Mutational analysis of a nanobody designed against a streptococcal protein

The target was a Streptococcus protein annotated as "sortase and related acyltransferase".

Target sequence: MDEFASRIEKTLEKFPYLVAVEEGAFVGYAYASTYYARAAYDWTVELSVYIQQEARGKGIGTLLYNALERELTARGFKNFLACIALPNPASIALHEKRGYEQVAHFKKVGYKFDTWHDIVWLQKSLVGKQNED

Starting nanobody, numbered sequentially along the chain: QVQLQESGGGLVEAGGSLRLSCLGSGLADSFPFVGWFRQAPGKEREFVASISLRSGVANYADSVKGRFTISRDNAKNTVYLQMSSLKPEDTAVYYCAGRTPDLNNVWGQGTQVTVSS

Predicted complex (target, then binder):
């Protein structure tokens, strides 16, 4: 009885973290993370994908996104979000081709390299419908 | 400049175990993830395992699943590869690799693992 009263622990869940390998070297990675740590947002995740510049244009980003979205869908997630610092037309085009839509544009909220930059949020929602785009 | 240093290789009988270490100054600050590759004589270098230094999520090649475990200790700037149930076909030079935020691969010099029958 006294041992149980003296200790409380919580177990953290882990999200998918995928790596892409080509010719014996890392060429990219993708992962999901918590959008917001409140129960109301348990079905919403942020996705991040990074591809080595020399490996871009070879479909590696598509493979990583396919695998990541398949795993997240299988786990019951309903909203996929991506946060993109502007300018980044290649990343925006990749997400739009996959059925993401821009849902927010935040002006001058990031500060790096002695300058302010915008971000955009893109969303792919599975709530109550099939992805038809 | 971040450098990776492998250790823990050696000669072991089939069915045995070894633990490899990959040490890097500021490892978790420099790399989102770290992994192990191996190269046997006359073969291409192949992926073995990787671990996210942020979350601890691991990935494994099919050939080592259930036998190898990758882990990290961010406080010691070290990633480990625990190898169990070793087979002669696991004989190779094992390389630690990390990927910097600017997406360049950084390699260690390699450590030899030899599994005798």
């Amino acid at each position: 009885m006294d041992e149980f009263a003296s200790r409380i622990e919580k177990t953290l869940e882990k999200f998918p973290y995928l790596v892409a390998v080509e010719e014996g070297a890392f060429v990219g990675y993708a992962y999901a993370s918590t959008y917001y740590a409140r129960a109301a947002y348990d079905w919403t995740v942020e996705l991040s994908v990074y591809i080595q510049q020399e490996a871009r244009g070879k479909g590696i980003g598509t493979l990583l996104y396919n695998a990541l979205e398949r795993e997240l869908t299988a786990r019951g997630f309903k909203n996929f979000l991506a946060c993109i610092a502007l300018p980044n037309p290649a990343s925006i085009a990749l997400h739009e081709k996959r059925g993401y839509e821009q849902v927010a544009h935040f002006k001058k909220v990031g500060y790096k390299f002695d300058t302010w930059h915008d971000i955009v949020w893109l969303q792919k929602s599975l709530v109550g419908k099939q992805n038809e785009d | 400049q971040v450098q990776l240093q492998e250790s823990g290789g050696g000669l072991v009988e089939a069915g045995g175990s070894l633990r490899l270490s990959c040490l890097g100054s500021g490892l978790a600050d420099s790399f989102p993830f770290v992994g192990w590759f191996r190269q046997a004589p006359g073969k291409e270098r192949e992926f073995v395992a990787s671990i996210s230094l942020r979350s601890g999520v691991a990935n494994y090649a099919d050939s080592v699943k259930g036998r190898f475990t990758i882990s990290r200790d961010n406080a010691k700037n070290t990633v480990y590869l625990q190898m169990s149930s070793l087979k002669p076909e696991d004989t190779a030079v094992y390389y630690c690799a990390g990927r910097t935020p600017d997406l360049n691969n950084v390699w260690g010099q390699g450590t030899q693992v030899t599994v005798s029958s």

All structures and binding effects were predicted computationally rather than measured.

The first variant combined G35Y in CDR1, S50I in CDR2 and R99Y in CDR3. G35 had grazed target F26, S50 had contacted target V19 and F26, and R99 had hydrogen-bonded to the target's F26 backbone and Q52. The predicted effect was to weaken binding greatly, and the starting design remained the parent. No reliable complex emerged, possibly because the new side chains crowded target F26.

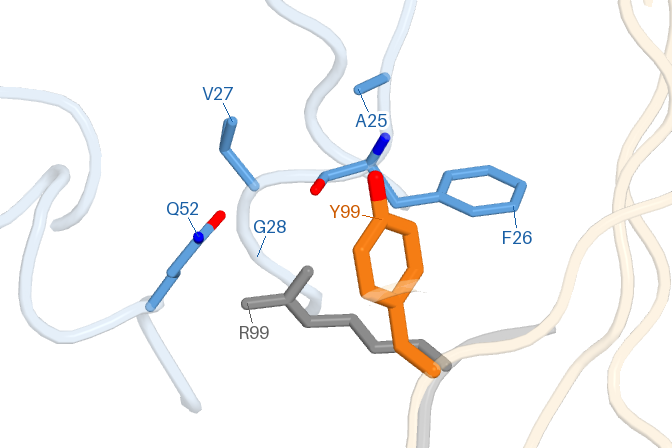
R99Y is overlaid on the parent's pose near target F26, V27 and Q52, with the old side chain gray, the new one orange and target residues blue. Each close-up shows one of several predicted models, with close polar atoms joined by dashes; the text follows the consensus of the predictions, so the two can differ.

F33Y in CDR1 was paired with R54W in CDR2. F33 had rested against target Y17, V19, F26 and Y29, while R54 had skimmed target Y31 and S33. The pair sharply weakened predicted binding and was dropped. The variant could not be placed confidently, though a hydroxyl at position 33 may suit this hydrophobic patch poorly.

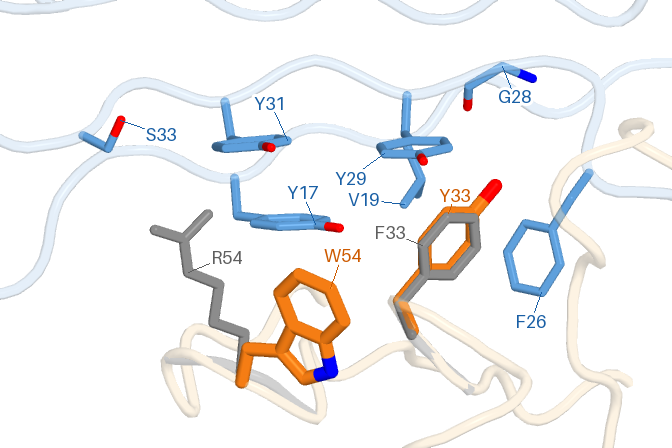
F33Y and R54W are overlaid on the parent's pose near target Y17, F26, Y29 and Y31.

The CDR1 mutations F33L and V34A replaced the same phenylalanine and a neighbor without steady target contact. Predicted engagement of the target intensified, and this variant became the parent. L33 kept all four of the ring's partners and A34 grazed target F26, although S50 lost target V19 and V57 lost target K14. Smaller hydrophobic residues may have fitted more easily, but neither mutation was tested alone.

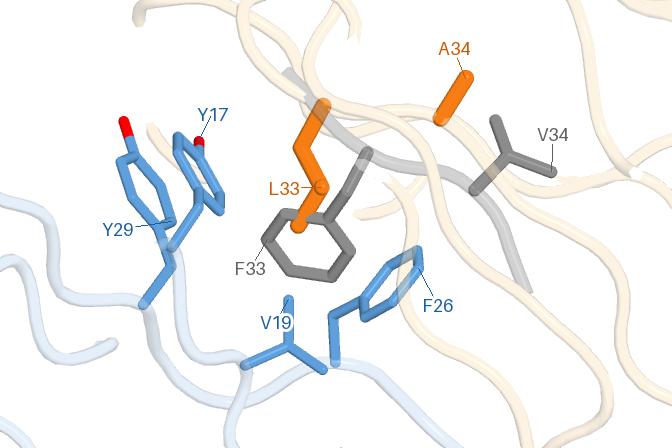
F33L and V34A are shown with target Y17, V19, F26 and Y29.

R99L changed the CDR3 arginine, which in this parent lay against target F26 and Y29 and hydrogen-bonded to the F26 backbone. Given this mutation, the nanobody was expected to bind far better, and R99L was carried forward. L99 kept both packing partners without the hydrogen bond. Nearby, L103 gained contact with target Y50 and a backbone hydrogen bond to target Q52, and N105 settled against target F26. A compact, uncharged side chain probably suited this aromatic surface better than arginine, which is costly to strip of water.

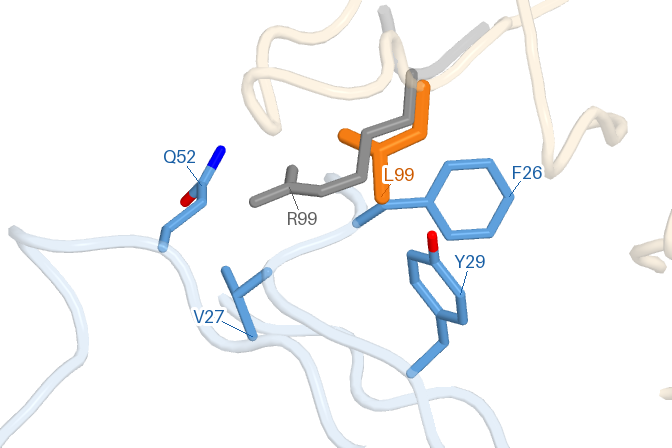
R99L is shown with target F26, V27, Y29 and Q52.

L33K and L99F replaced two leucines that both touched target F26 and Y29. So mutated, the nanobody was predicted to bind much less strongly, and both leucines were retained. No dependable pose was found. Burying a lysine was a plausible penalty, although the larger residue at 99 may also have contributed.

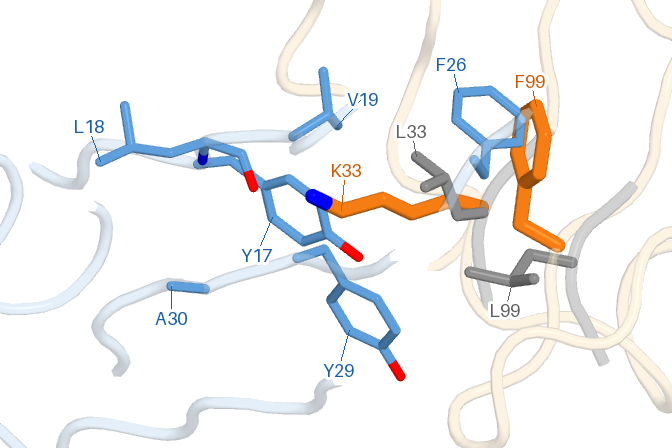
L33K and L99F are overlaid on the parent's pose near target Y17, V19, F26 and Y29.

N59I replaced a CDR2 asparagine that hydrogen-bonded to the backbone of target Y17. Its computed effect was to leave binding about as it was, and the parent stood. I59 contacted target Y17, L18 and V19, while L33 lost target Y29. The added hydrophobic contact may have roughly offset the losses.

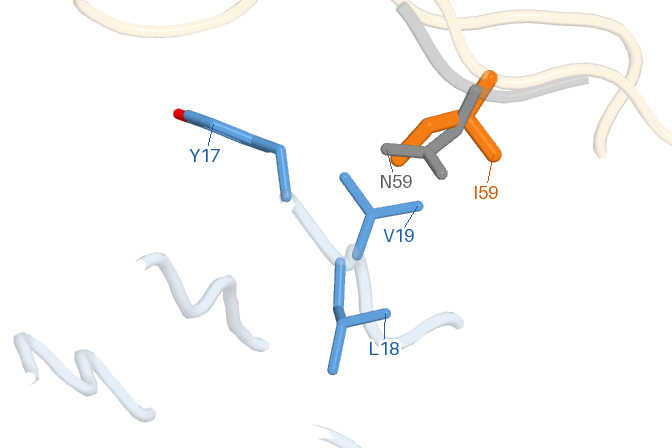
N59I is shown with target Y17, L18 and V19.

S52V in CDR2 and A97F in CDR3 enlarged small residues that touched target Y17 and F26, respectively. The mutations greatly weakened predicted binding and were discarded. Without a reliable pose the cause was uncertain, but there may have been no room for another ring beside target F26.

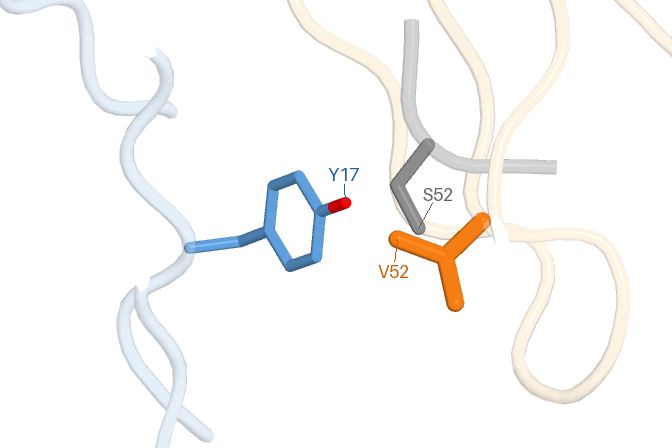
S52V is shown with target Y17.

P32L in CDR1 and V57S in CDR2 altered residues lying against target Y29 and Y17, respectively. Modelled engagement waned, so the parent was kept. L32 still reached target Y29, but S57 only brushed target L12, and L33 lost target V19. Reduced hydrophobic contact or the loss of proline's rigidity could have been responsible.

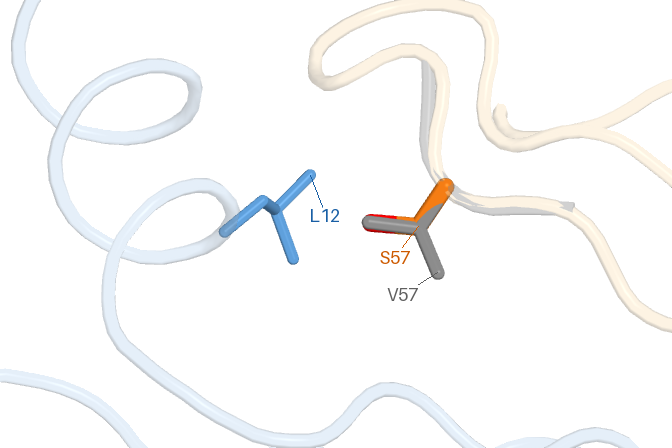
V57S is shown near target L12, with the parent overlaid on the variant's pose.

A34L in CDR1 was combined with N105D in CDR3. A34 had grazed target F26, whereas N105 had packed against it and hydrogen-bonded to its backbone. With these mutations the nanobody was expected to bind far worse, and neither was adopted. No confident complex was obtained. Aspartate lacks asparagine's hydrogen-bond donor, which may have mattered, as may the bulk of leucine.

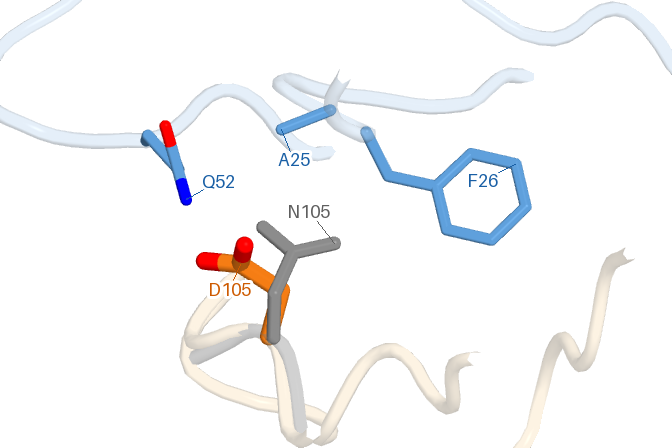
N105D is overlaid on the parent's pose near target A25, F26 and Q52.

L33I exchanged the leucine facing target Y17, V19, F26 and Y29 for its isomer. The resulting nanobody was predicted to bind about as strongly, and leucine stayed. I33 preserved all four contacts and S50 regained target V19, suggesting that either branching pattern fitted.

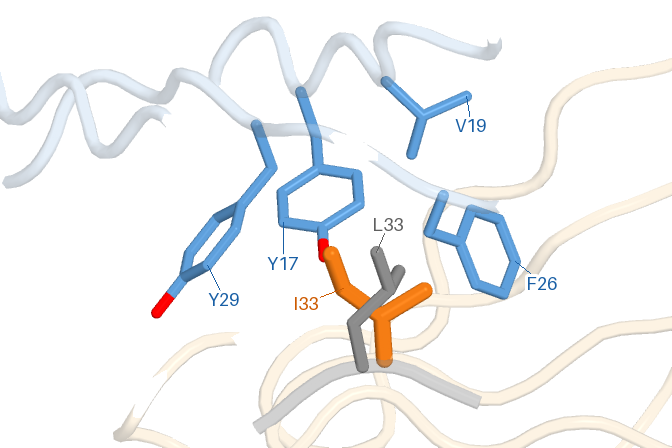
L33I is shown with target Y17, V19, F26 and Y29.

A28T, S55Y and T100D changed one residue in each CDR. S55 had lightly touched target Y17, and the other two had made no steady contact. The predicted effect was to strengthen binding, and all three entered the parent. Y55 lay against target Y17 and Y31, while T28 and D100 still lacked steady contacts. L99 and N105 gained interactions with target Q52, whereas L33, L103 and N105 lost packing against target Y17, I51 and F26, respectively. The new aromatic contacts offered one explanation, but S55Y was not isolated.

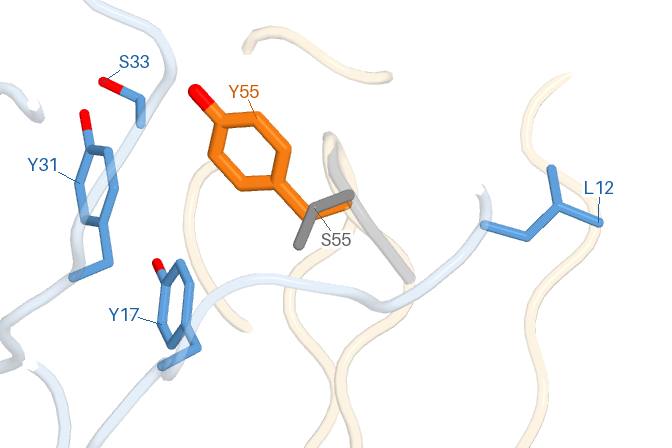
S55Y is shown with target L12, Y17, Y31 and S33.

P32L was next combined with L103F and N105D in CDR3. In this parent, P32 touched target Y29 and made a backbone hydrogen bond to target Y17. L103 contacted target Y29, Y50 and Q52, and N105 hydrogen-bonded to target F26 and Q52. The combination severely weakened predicted binding and was rejected. No trustworthy pose was available to explain this, although the earlier N105D variant had fared similarly.

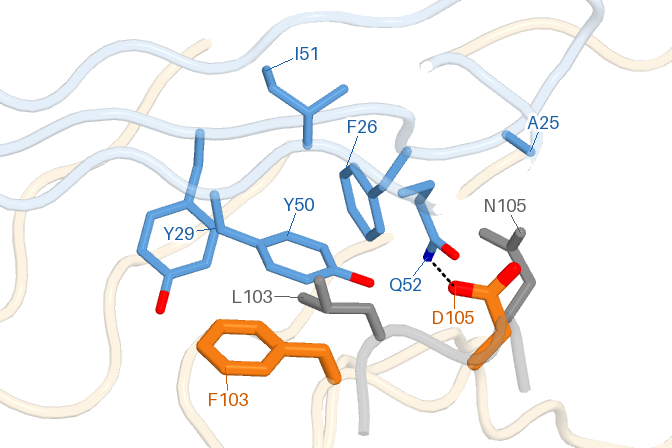
L103F and N105D are shown with target F26, Y29, Y50 and Q52.

S50R put a long, charged residue in place of a CDR2 serine touching target F26. Predicted engagement waned, and serine was retained. R50 contacted target Y17, V19 and F26 and hydrogen-bonded to the Y17 backbone, while N59 lost its own bond there. Arginine apparently traded one hydrogen bond for another while bringing charge onto a hydrophobic surface.

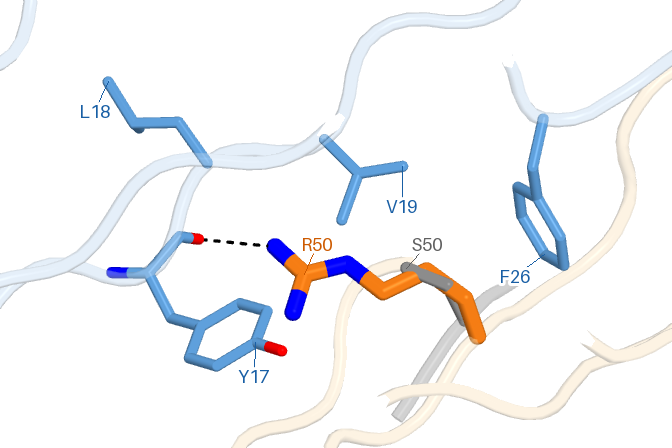
S50R is shown with target Y17, L18, V19 and F26.

P32L, N59M and L103P replaced the two residues hydrogen-bonded to target Y17 and the leucine whose backbone bonded to target Q52. Given these mutations, the nanobody was expected to bind worse, and the parent stood. L32 touched target Y29 and Y50, M59 touched target R7, Y17 and V19, and P103 touched target Y50, I51 and Q52. However, all three hydrogen bonds disappeared, and S52 and L99 lost contacts. These losses probably outweighed the new packing, with proline having no backbone NH to donate.

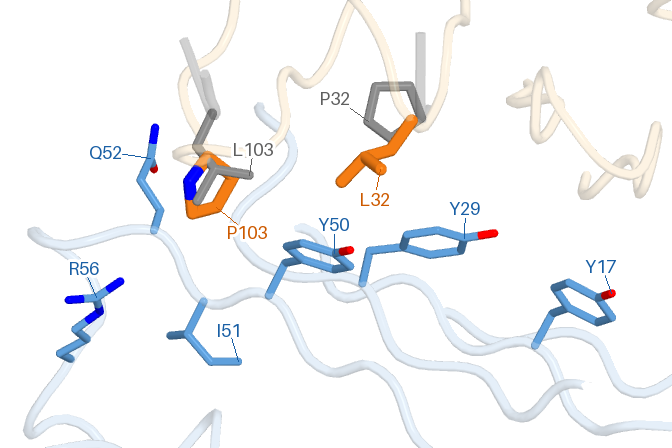
L103P and P32L are shown with target Y17, Y29, Y50 and Q52.

S52W in CDR2 and N104G in CDR3 replaced a serine against target Y17 and an asparagine that skimmed target Q52. So mutated, the nanobody was predicted to bind less strongly, and the pair was set aside. W52 reached target Y17, V19, Y29 and Y31, but the pose shifted. L99 and P101 gained target Y50, while L103 lost both that contact and its hydrogen bond to target Q52. Tryptophan's bulk or glycine's flexibility may have unseated CDR3.

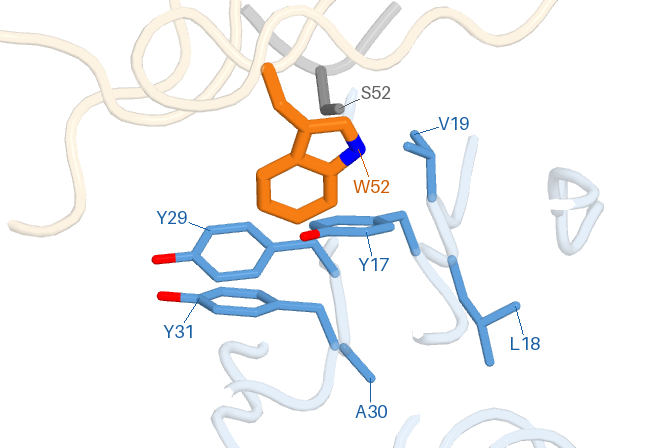
S52W is shown with target Y17, V19, Y29 and Y31.

P32W and L103I changed the proline contacting target Y17 and Y29 and the leucine contacting target Y29, Y50 and Q52. Their computed effect was to weaken binding greatly, leaving the parent in place. I103 kept leucine's interactions, but W32 lacked the hydrogen bond to target Y17, and L99 and N105 lost target Q52. This pointed tentatively to position 32, although the contacts did not fully explain so large a decline.

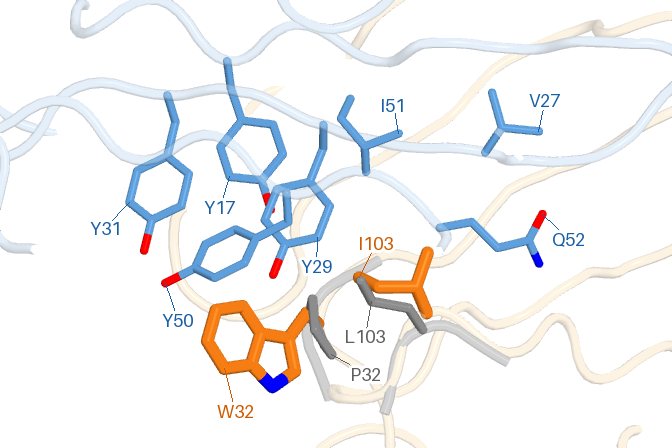
L103I and P32W are shown with target Y17, Y29, Y50 and Q52.

P32E, N59F and N104T altered both hydrogen-bond partners of target Y17 and the asparagine grazing target Q52. Modelled engagement waned, and the parent was kept. E32 hydrogen-bonded to target Y17 and touched target Y29, F59 met only target V19, and T104 made no steady contact. Despite gains elsewhere, F47 lost target F26, and L99 and N105 again lost target Q52, which may have tipped the balance.

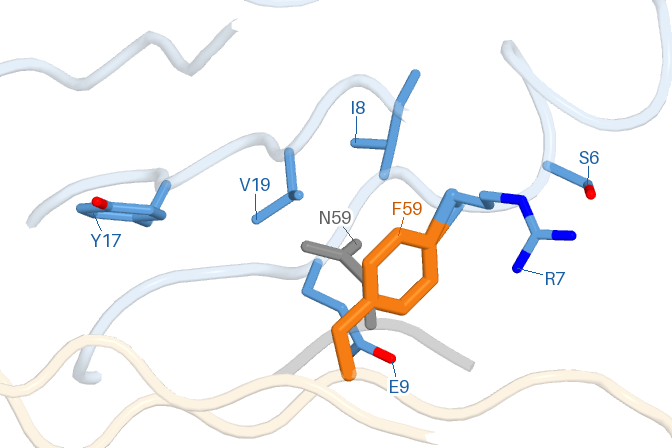
N59F is shown with target R7, Y17 and V19.

The best design carried A28T, F33L, V34A, S55Y, R99L and T100D. It was predicted to bind far better than the starting nanobody, with a confidently modelled interface.

Final sequence: QVQLQESGGGLVEAGGSLRLSCLGSGLTDSFPLAGWFRQAPGKEREFVASISLRYGVANYADSVKGRFTISRDNAKNTVYLQMSSLKPEDTAVYYCAGLDPDLNNVWGQGTQVTVSS

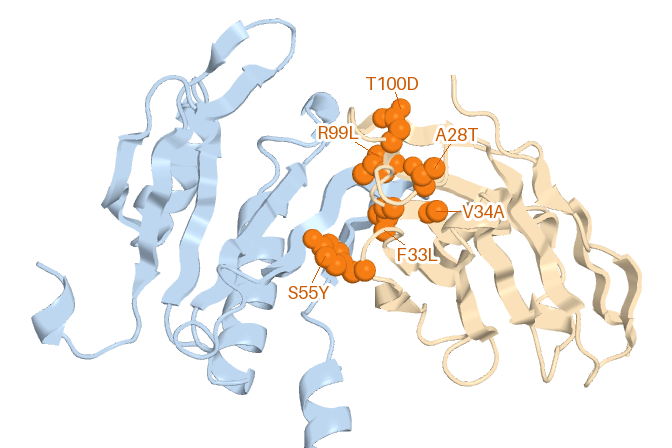
The final complex is shown with the target pale blue, the nanobody pale orange and mutated side chains as orange spheres.

Overall, the predictions favored compact hydrophobic residues against the target's Y17, V19, F26 and Y29. On the nanobody, leucine at 99 had the clearest support, leucine or isoleucine suited 33, and tyrosine at 55 plausibly extended the interface to target Y31. Framework residues F37, R45, F47 and W107 covered target V21 and G24 through F26. The favored design kept P32, L103 and N105 with their hydrogen bonds, while position 59 accepted asparagine or isoleucine. The predictions disfavored arginine at 50 and 99. On the weaker evidence of combined mutations, they also disfavored replacing P32, lysine or tyrosine at 33, aspartate at 105, aromatic rings at 99, and larger residues at 34, 35, 52 and 97.